User: Which surface does this minibinder cover on its target, a response regulator receiver domain-containing protein from Hyphomicrobiales?

Target: MPIAVLVVEDEALVRFDIADYLAENGFEVHEAASADQALKILEAVPEIRLLFTDIDMPGSMDGLKLSAAVRERWPPVRIIVTSGNRIAATADLPPGSLFVAKPYVPADIARSMQGLLTGGAV

Starting binder: SLVLTPKVLPVMDDARDFLLGSDPTGNPFFDFIDRQAEKYGASKEELRVAKKVMKRTFDAVKAARAAQ

Here is the predicted structure of the unmutated complex.
């Protein structure tokens, strides 16, 4: 069974680019445009093992708050965050989470996911 | 493979009309596709390949316009 991942990104083209790359590289990809949508998907799809989220999203819940909620409610889920601000992003990362600095290419995210799954960070 | 179901076809038609008529940037174009998918009830699975086709069309139109 392909590994199920959740991509959380509010910019629709950016979300398509990363989701398409991951799907082409063997992941089962779920997409959310917001943190609220991401939580609904996590409740509906217990098979999700990885979260990738952009914490620069506007809105009432940012990606850091999402990451904290996911760690609390779905502890097995591995988390990758991206931001243009490494210091702010890394201050409250859940244990075992990865940070990817902007700008990134989709291959960097796929590599980070494989590293988390194959024990590179565990 | 592209699967042109009764739900996917109108998404692609509307997206092409939007692209040619409004010359959107990438995020508005893909936002529009998502809205039309909701309107016609096309699932993300049904649209997977169609979105790749629409991205290539978007890139080609943008490149053609930039060359003018």
């Amino acid at each position: 069974m392909p590994i199920a991942v959740l991509v959380v990104e509010d910019e629709a083209l950016v979300r398509f680019d990363i989701a398409d790359y991951l799907a082409e590289n063997g992941f089962e990809v779920h997409e959310a445009a917001s943190a609220d949508q991401a939580l609904k998907i996590l409740e509906a799809v217990p098979e999700i093992r990885l979260l990738f989220t952009d914490i620069d999203m506007p809105g009432s819940m940012d990606g850091l708050k999402l990451s904290a909620a996911v760690r609390e409610r779905w502890p097995p889920v591995r988390i990758i965050v991206t931001s243009g601000n490494r210091i702010a992003a890394t201050a409250d990362l859940p244990p075992g989470s990865l940070f990817v600095a902007k700008p990134y290419v989709p291959a960097d995210i796929a590599r980070s996911m494989q590293g988390l799954l194959t024990g590179g960070a565990v | 493979s592209l699967v042109l179901t009764p739900k996917v076809l109108p998404v692609m038609d509307d997206a092409r009309d939007f692209l040619l008529g409004s010359d959107p940037t990438g995020n508005p174009f893909f936002d529009f596709i998502d809205r039309q998918a909701e309107k016609y009830g096309a699932s993300k699975e049904e649209l997977r390949v169609a979105k790749k086709v629409m991205k290539r069309t978007f890139d080609a139109v943008k490149a053609a316009r930039a060359a003018q």

Advisor: It covers a mostly helical patch where the target's nonpolar A12, L13 and F16 lie among acidic D10, E11, D17, D20 and E24. The binder faces it with helices 2 and 3. All structures and binding effects here are computed, not measured. Each variant is compared with the reference, the best design so far.

User: What do the binder swaps D34W, K51W and K55N do together?

Advisor: They are predicted to diminish binding greatly. Originally, D34 on helix 2 forms a salt bridge with target R15, while K51 and K55 on helix 3 rest against target F16 and L13, respectively. The variant has no reliable placement, so its contacts are unknown and no single swap can be blamed.

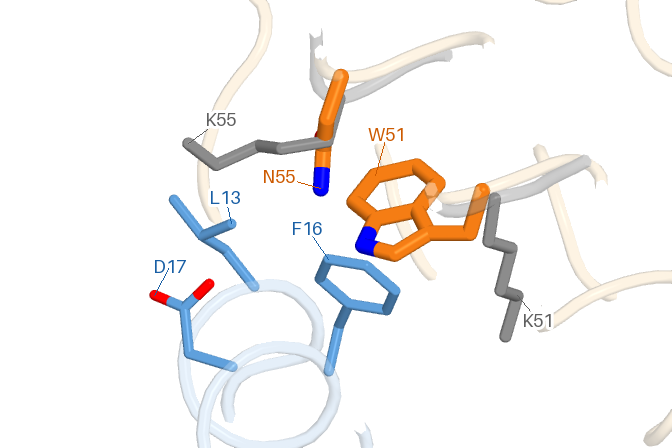
K51W and K55N overlaid on the earlier pose near target L13, F16 and D17, with old side chains gray, new ones orange and target residues blue. In every panel, a dashed line is a polar contact in that particular model; a bond that most other predictions lack is treated as absent in the text.

User: What about N27S with K55N?

Advisor: Predicted affinity is far lower. Binder N27, on helix 2, hydrogen-bonds to target E11 and the backbone of A12 and L13. Serine may be too short to do that, but the variant's position is uncertain and K55N could also contribute.

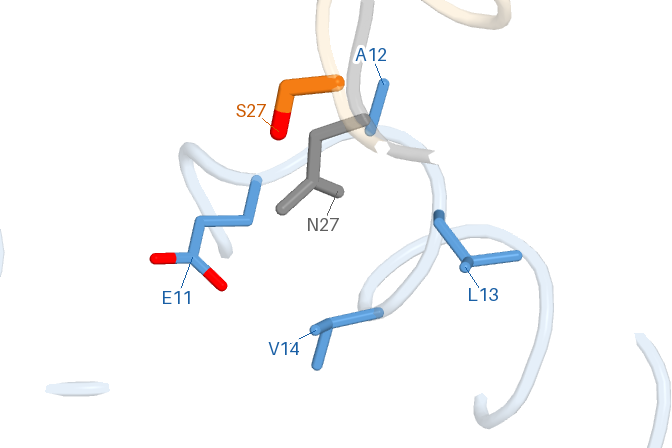
N27S overlaid on the earlier pose beside target E11, A12, L13 and V14.

User: And N27Q, D31A and K52Y?

Advisor: This variant comes out far behind in the prediction, with no dependable pose. Binder D31 only grazes target A12, but K52 lies against target F16 and D20 and pairs with E24. Tyrosine removes that positive charge, and the longer glutamine may misplace the amide at position 27.

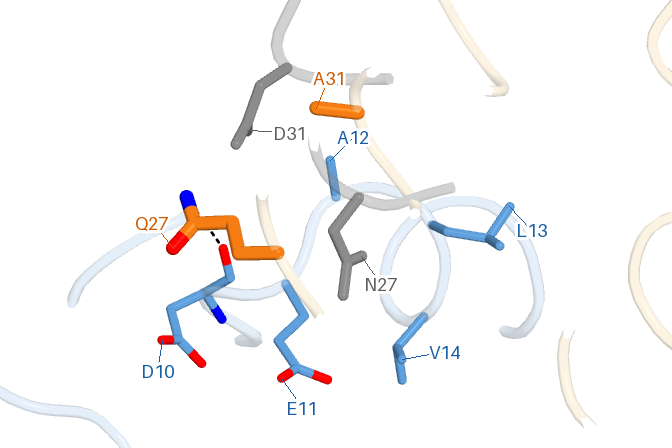
N27Q and D31A with target residues D10 through V14.

User: How do G26D, K51E and K52D fare?

Advisor: They make a much poorer predicted binder. Binder G26 sits at the edge of target L13, and both lysines touch target F16. Adding acids near an acidic surface plausibly causes repulsion, although the new geometry is unresolved.

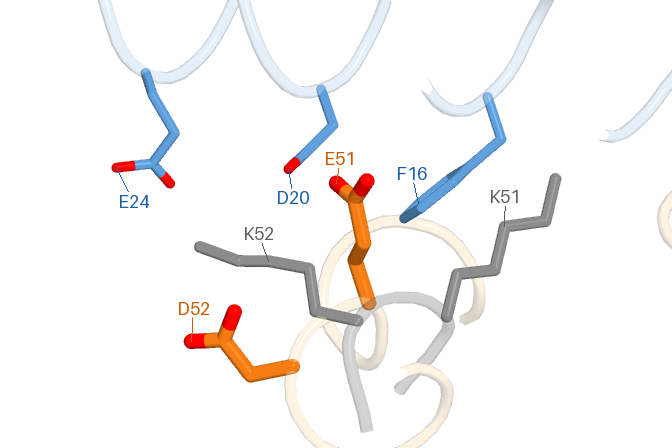
K51E and K52D overlaid on the earlier pose near target F16, D20 and E24.

User: What does K52R do alone?

Advisor: It is predicted to boost binding, and this variant becomes the reference. Lysine forms a salt bridge with target E24, whereas arginine bridges both D20 and E24. Its broad, charged guanidinium group probably suits these acids, which lie a helical turn apart.

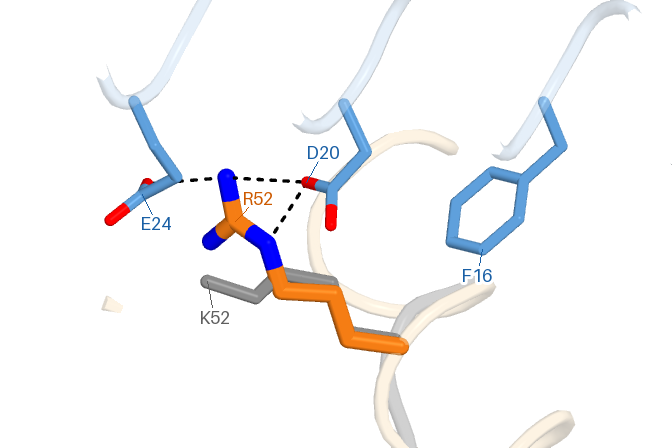
K52R with target F16, D20 and E24.

User: What about F30I with R48K?

Advisor: Predicted affinity is much lower, and the binder cannot be placed with confidence. In the reference, F30 on helix 2 covers target A12, L13 and F16, and R48 on helix 3 touches target A23. Branched isoleucine may fit that nonpolar patch poorly, but its effect is not separated from that of R48K.

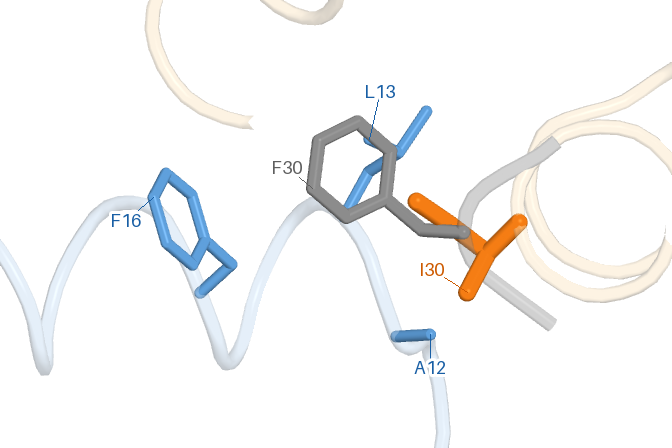
F30I with target A12, L13 and F16.

User: And K51R alone?

Advisor: It comes out behind in the prediction, so K51 stays. Arginine keeps the contact with target F16 and adds a salt bridge to target E31, but it also approaches the target's positive R15, and binder K44 loses its contact with E31. Those costs may outweigh the new pairing.

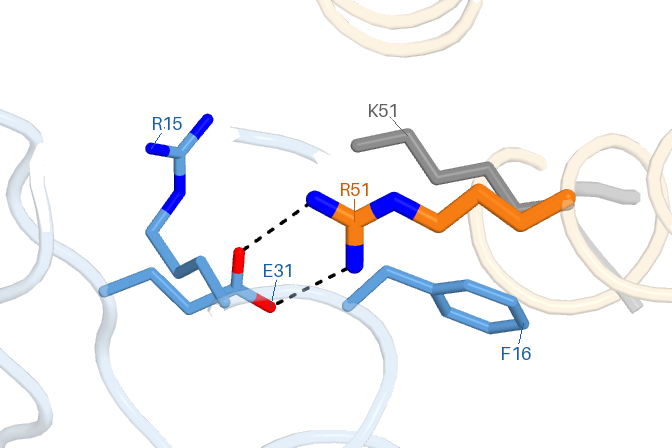
K51R with target R15, F16 and E31.

User: What happens with F30V, K44D and R52I?

Advisor: Together they are predicted to diminish binding sharply, leaving no trustworthy pose. Binder K44, on helix 3, lies near target R15 and E31, so an acid there could attract one and repel the other. Valine offers less nonpolar surface than phenylalanine, and isoleucine cannot form salt bridges with target D20 and E24.

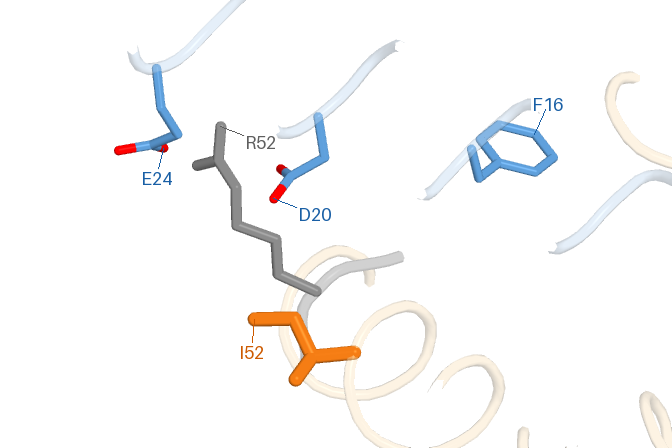
R52I with target F16, D20 and E24.

User: How does R48Y do?

Advisor: It is a far poorer predicted binder, and here one swap is responsible. Binder R48 leans on target A23, which alone hardly explains the drop, and tyrosine's placement is uncertain. Losing a long, positive side chain near the target's acids may be the cause.

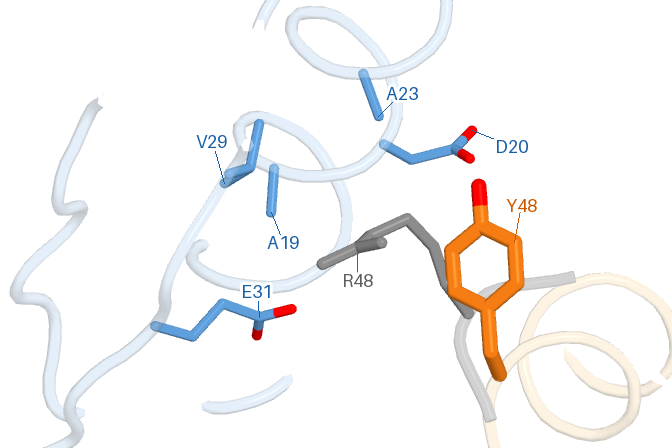
R48Y with target A19, D20, A23, V29 and E31.

User: What about L9Y, P28E and F30M?

Advisor: Predicted affinity is higher, and all three join K52R in the reference. M30 covers target A12, L13 and F16 as phenylalanine does, while binder positions 9 (helix 1) and 28 (helix 2) make no lasting target contact before or after.

Elsewhere, binder K55 gains a salt bridge with target D17, and N27 trades a hydrogen bond to the target backbone at L13 for one at D10. Binder D34 loses its pairing with target R15, and K44 its contact with target E31. Flexible methionine may let the interface settle differently, but no swap earns the credit alone.

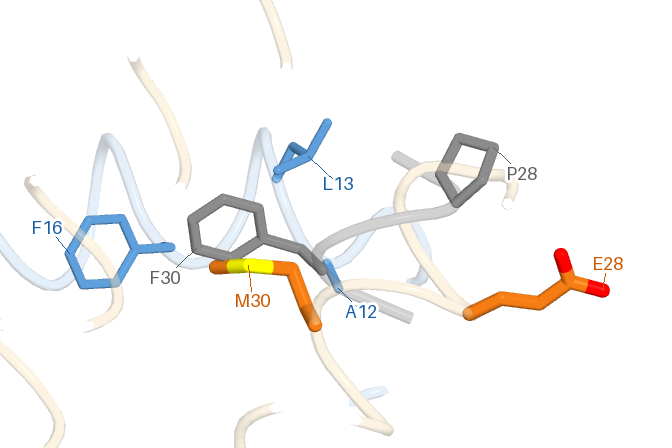
F30M and P28E with target A12, L13 and F16.

User: And K51S with F58E?

Advisor: The pair falls far behind in the prediction, with no clear binding position. Binder K51 rests on target F16, and F58, on helix 3, rests on target L13. A short serine and a charged glutamate would probably cover those nonpolar side chains poorly.

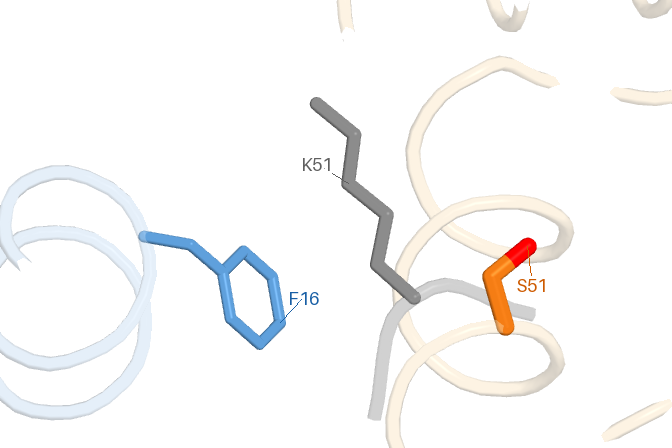
K51S overlaid on the earlier pose beside target F16.

User: What do M30R, K44F and R52Y do?

Advisor: They give far lower predicted affinity and an unreliable pose. Binder K44 now only brushes target V29, so the other swaps are likelier causes. M30R brings charge to the nonpolar patch, and R52Y removes the charge that pairs with target D20 and E24.

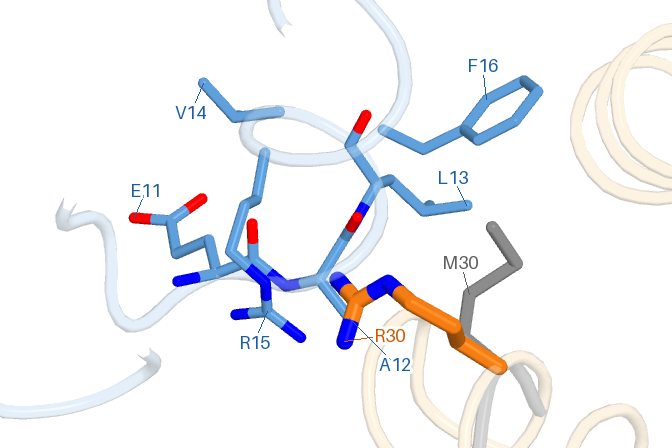
M30R overlaid on the earlier pose near target residues E11 through F16.

User: How about Y40H with D59L?

Advisor: This variant comes out ahead in the prediction, and both swaps enter the reference. Neither binder position 40 (helix 2) nor 59 (helix 3) touches the target consistently, before or after. Binder E45 now sits near the like-charged target E24, so the contacts do not explain the gain.

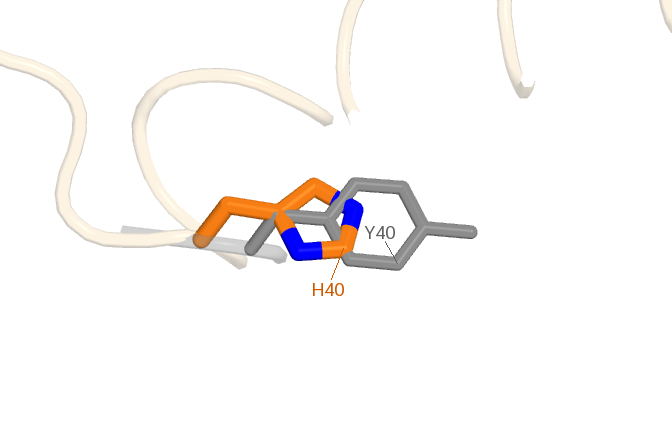
Y40H, with no target residue close enough to be drawn.

User: What happens with E45P and R48H?

Advisor: They are predicted to diminish binding greatly. In the current reference, binder R48 forms salt bridges with target D20 and E24, whereas histidine only lies against target F16. Proline removes the like-charge approach to E24, but the lost bridges, and perhaps proline's strain on helix 3, seem to matter more.

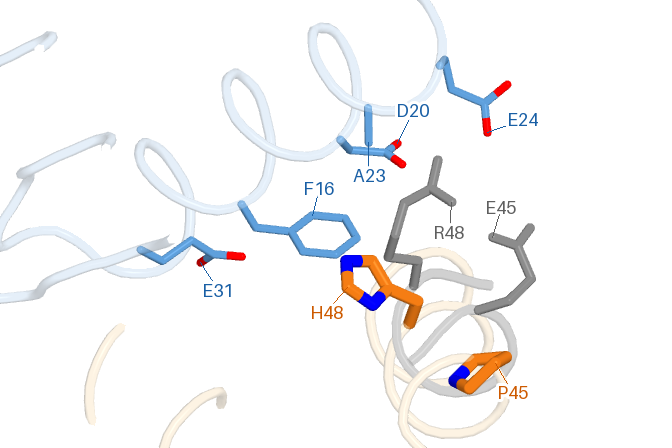
R48H and E45P with target F16, D20, A23, E24 and E31.

User: And K44L with K55L?

Advisor: The result is a much poorer predicted binder. Position 44 has no stable target contact with either side chain. L55 still touches target L13 and D17 but cannot form lysine's salt bridge with D17, and binder N27 loses its hydrogen bond to the backbone of target D10. This suggests that nonpolar contact alone is insufficient at 55, though the swap is not isolated.

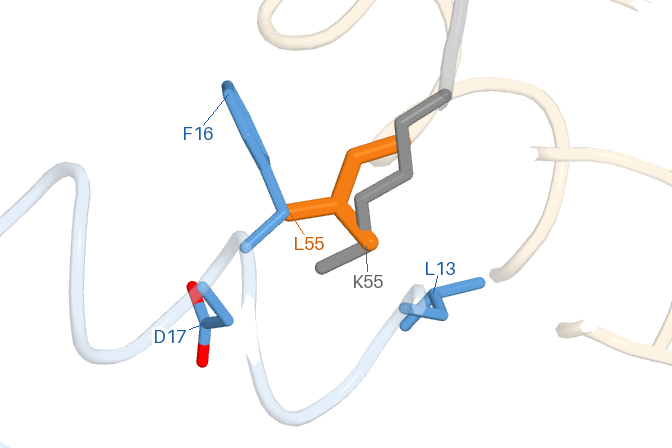
K55L with target L13, F16 and D17.

User: What about R48K, R52E and F58L?

Advisor: Predicted affinity is far lower, and the new contacts cannot be established. Both binder arginines pair with target D20 and E24, so glutamate would probably be repelled, and lysine may span the acids less well. Leucine also offers target L13 a smaller surface than phenylalanine does.

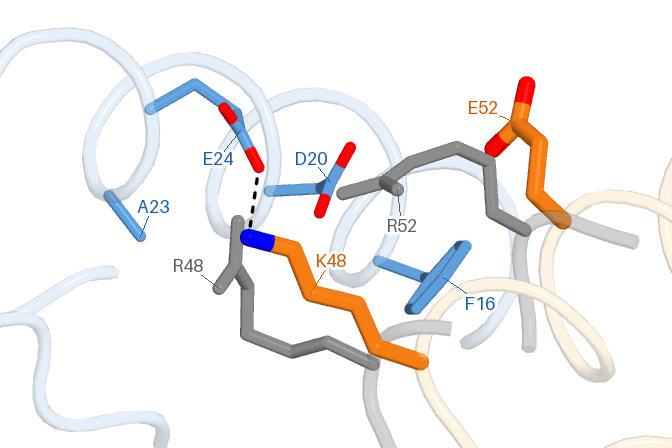
R48K and R52E with target F16, D20, A23 and E24.

User: How do R52V and F58Y fare?

Advisor: They come out far behind in the prediction. Binder Y58 keeps the contact with target L13, V52 still touches target F16, and R48 gains contact with F16 too. The salt bridges from position 52 to target D20 and E24 disappear, which is the likeliest cause, although tyrosine may contribute.

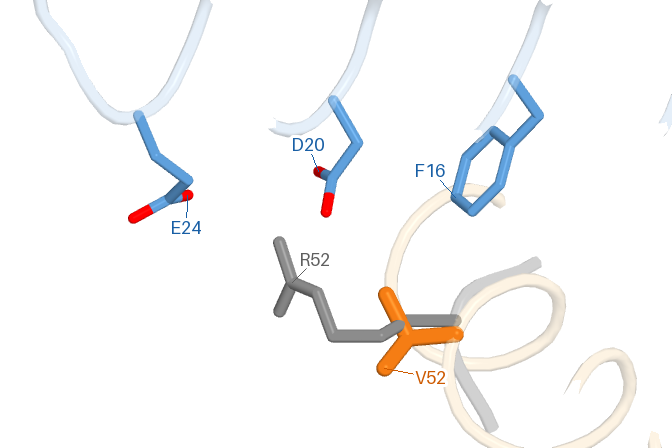
R52V with target F16, D20 and E24.

User: Which design is best overall?

Advisor: The one carrying L9Y, P28E, F30M, Y40H, K52R and D59L. It is a far better predicted binder than the start, and its interface is modelled with confidence.

Final binder: SLVLTPKVYPVMDDARDFLLGSDPTGNEFMDFIDRQAEKHGASKEELRVAKRVMKRTFLAVKAARAAQ

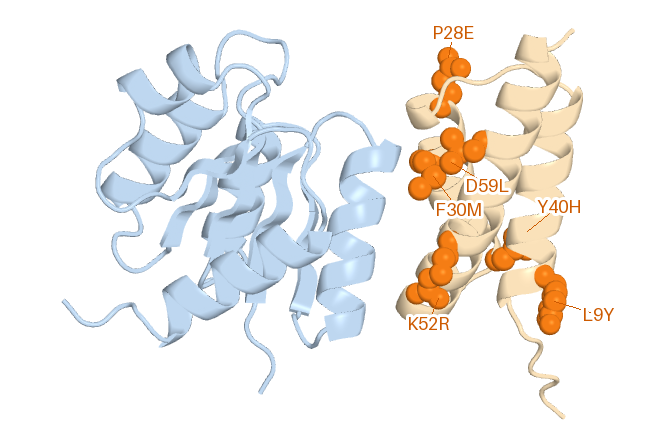
The whole final complex, with the target pale blue, the binder pale orange and side chains that differ from the start as orange spheres.

User: What does this target want from a binder?

Advisor: The predictions favor nonpolar cover for target A12, L13 and F16, bordered by positive charges that reach its acids. On binder helix 2, that means a short amide at N27 to hydrogen-bond with the target backbone, and a sizeable nonpolar side chain such as M30. On helix 3, R48 and R52 pair with target D20 and E24, K55 pairs with D17 while touching L13, K51 rests on F16, and aromatic F58 covers L13.

Single swaps support arginine over tyrosine at 48, arginine over lysine at 52, and lysine over arginine at 51, near target R15. The other preferences are inferred from combined swaps. The predictions argue against acids facing the acidic patch, uncharged replacements at 48, 52 or 55, and charged or smaller branched side chains at 30 and 58.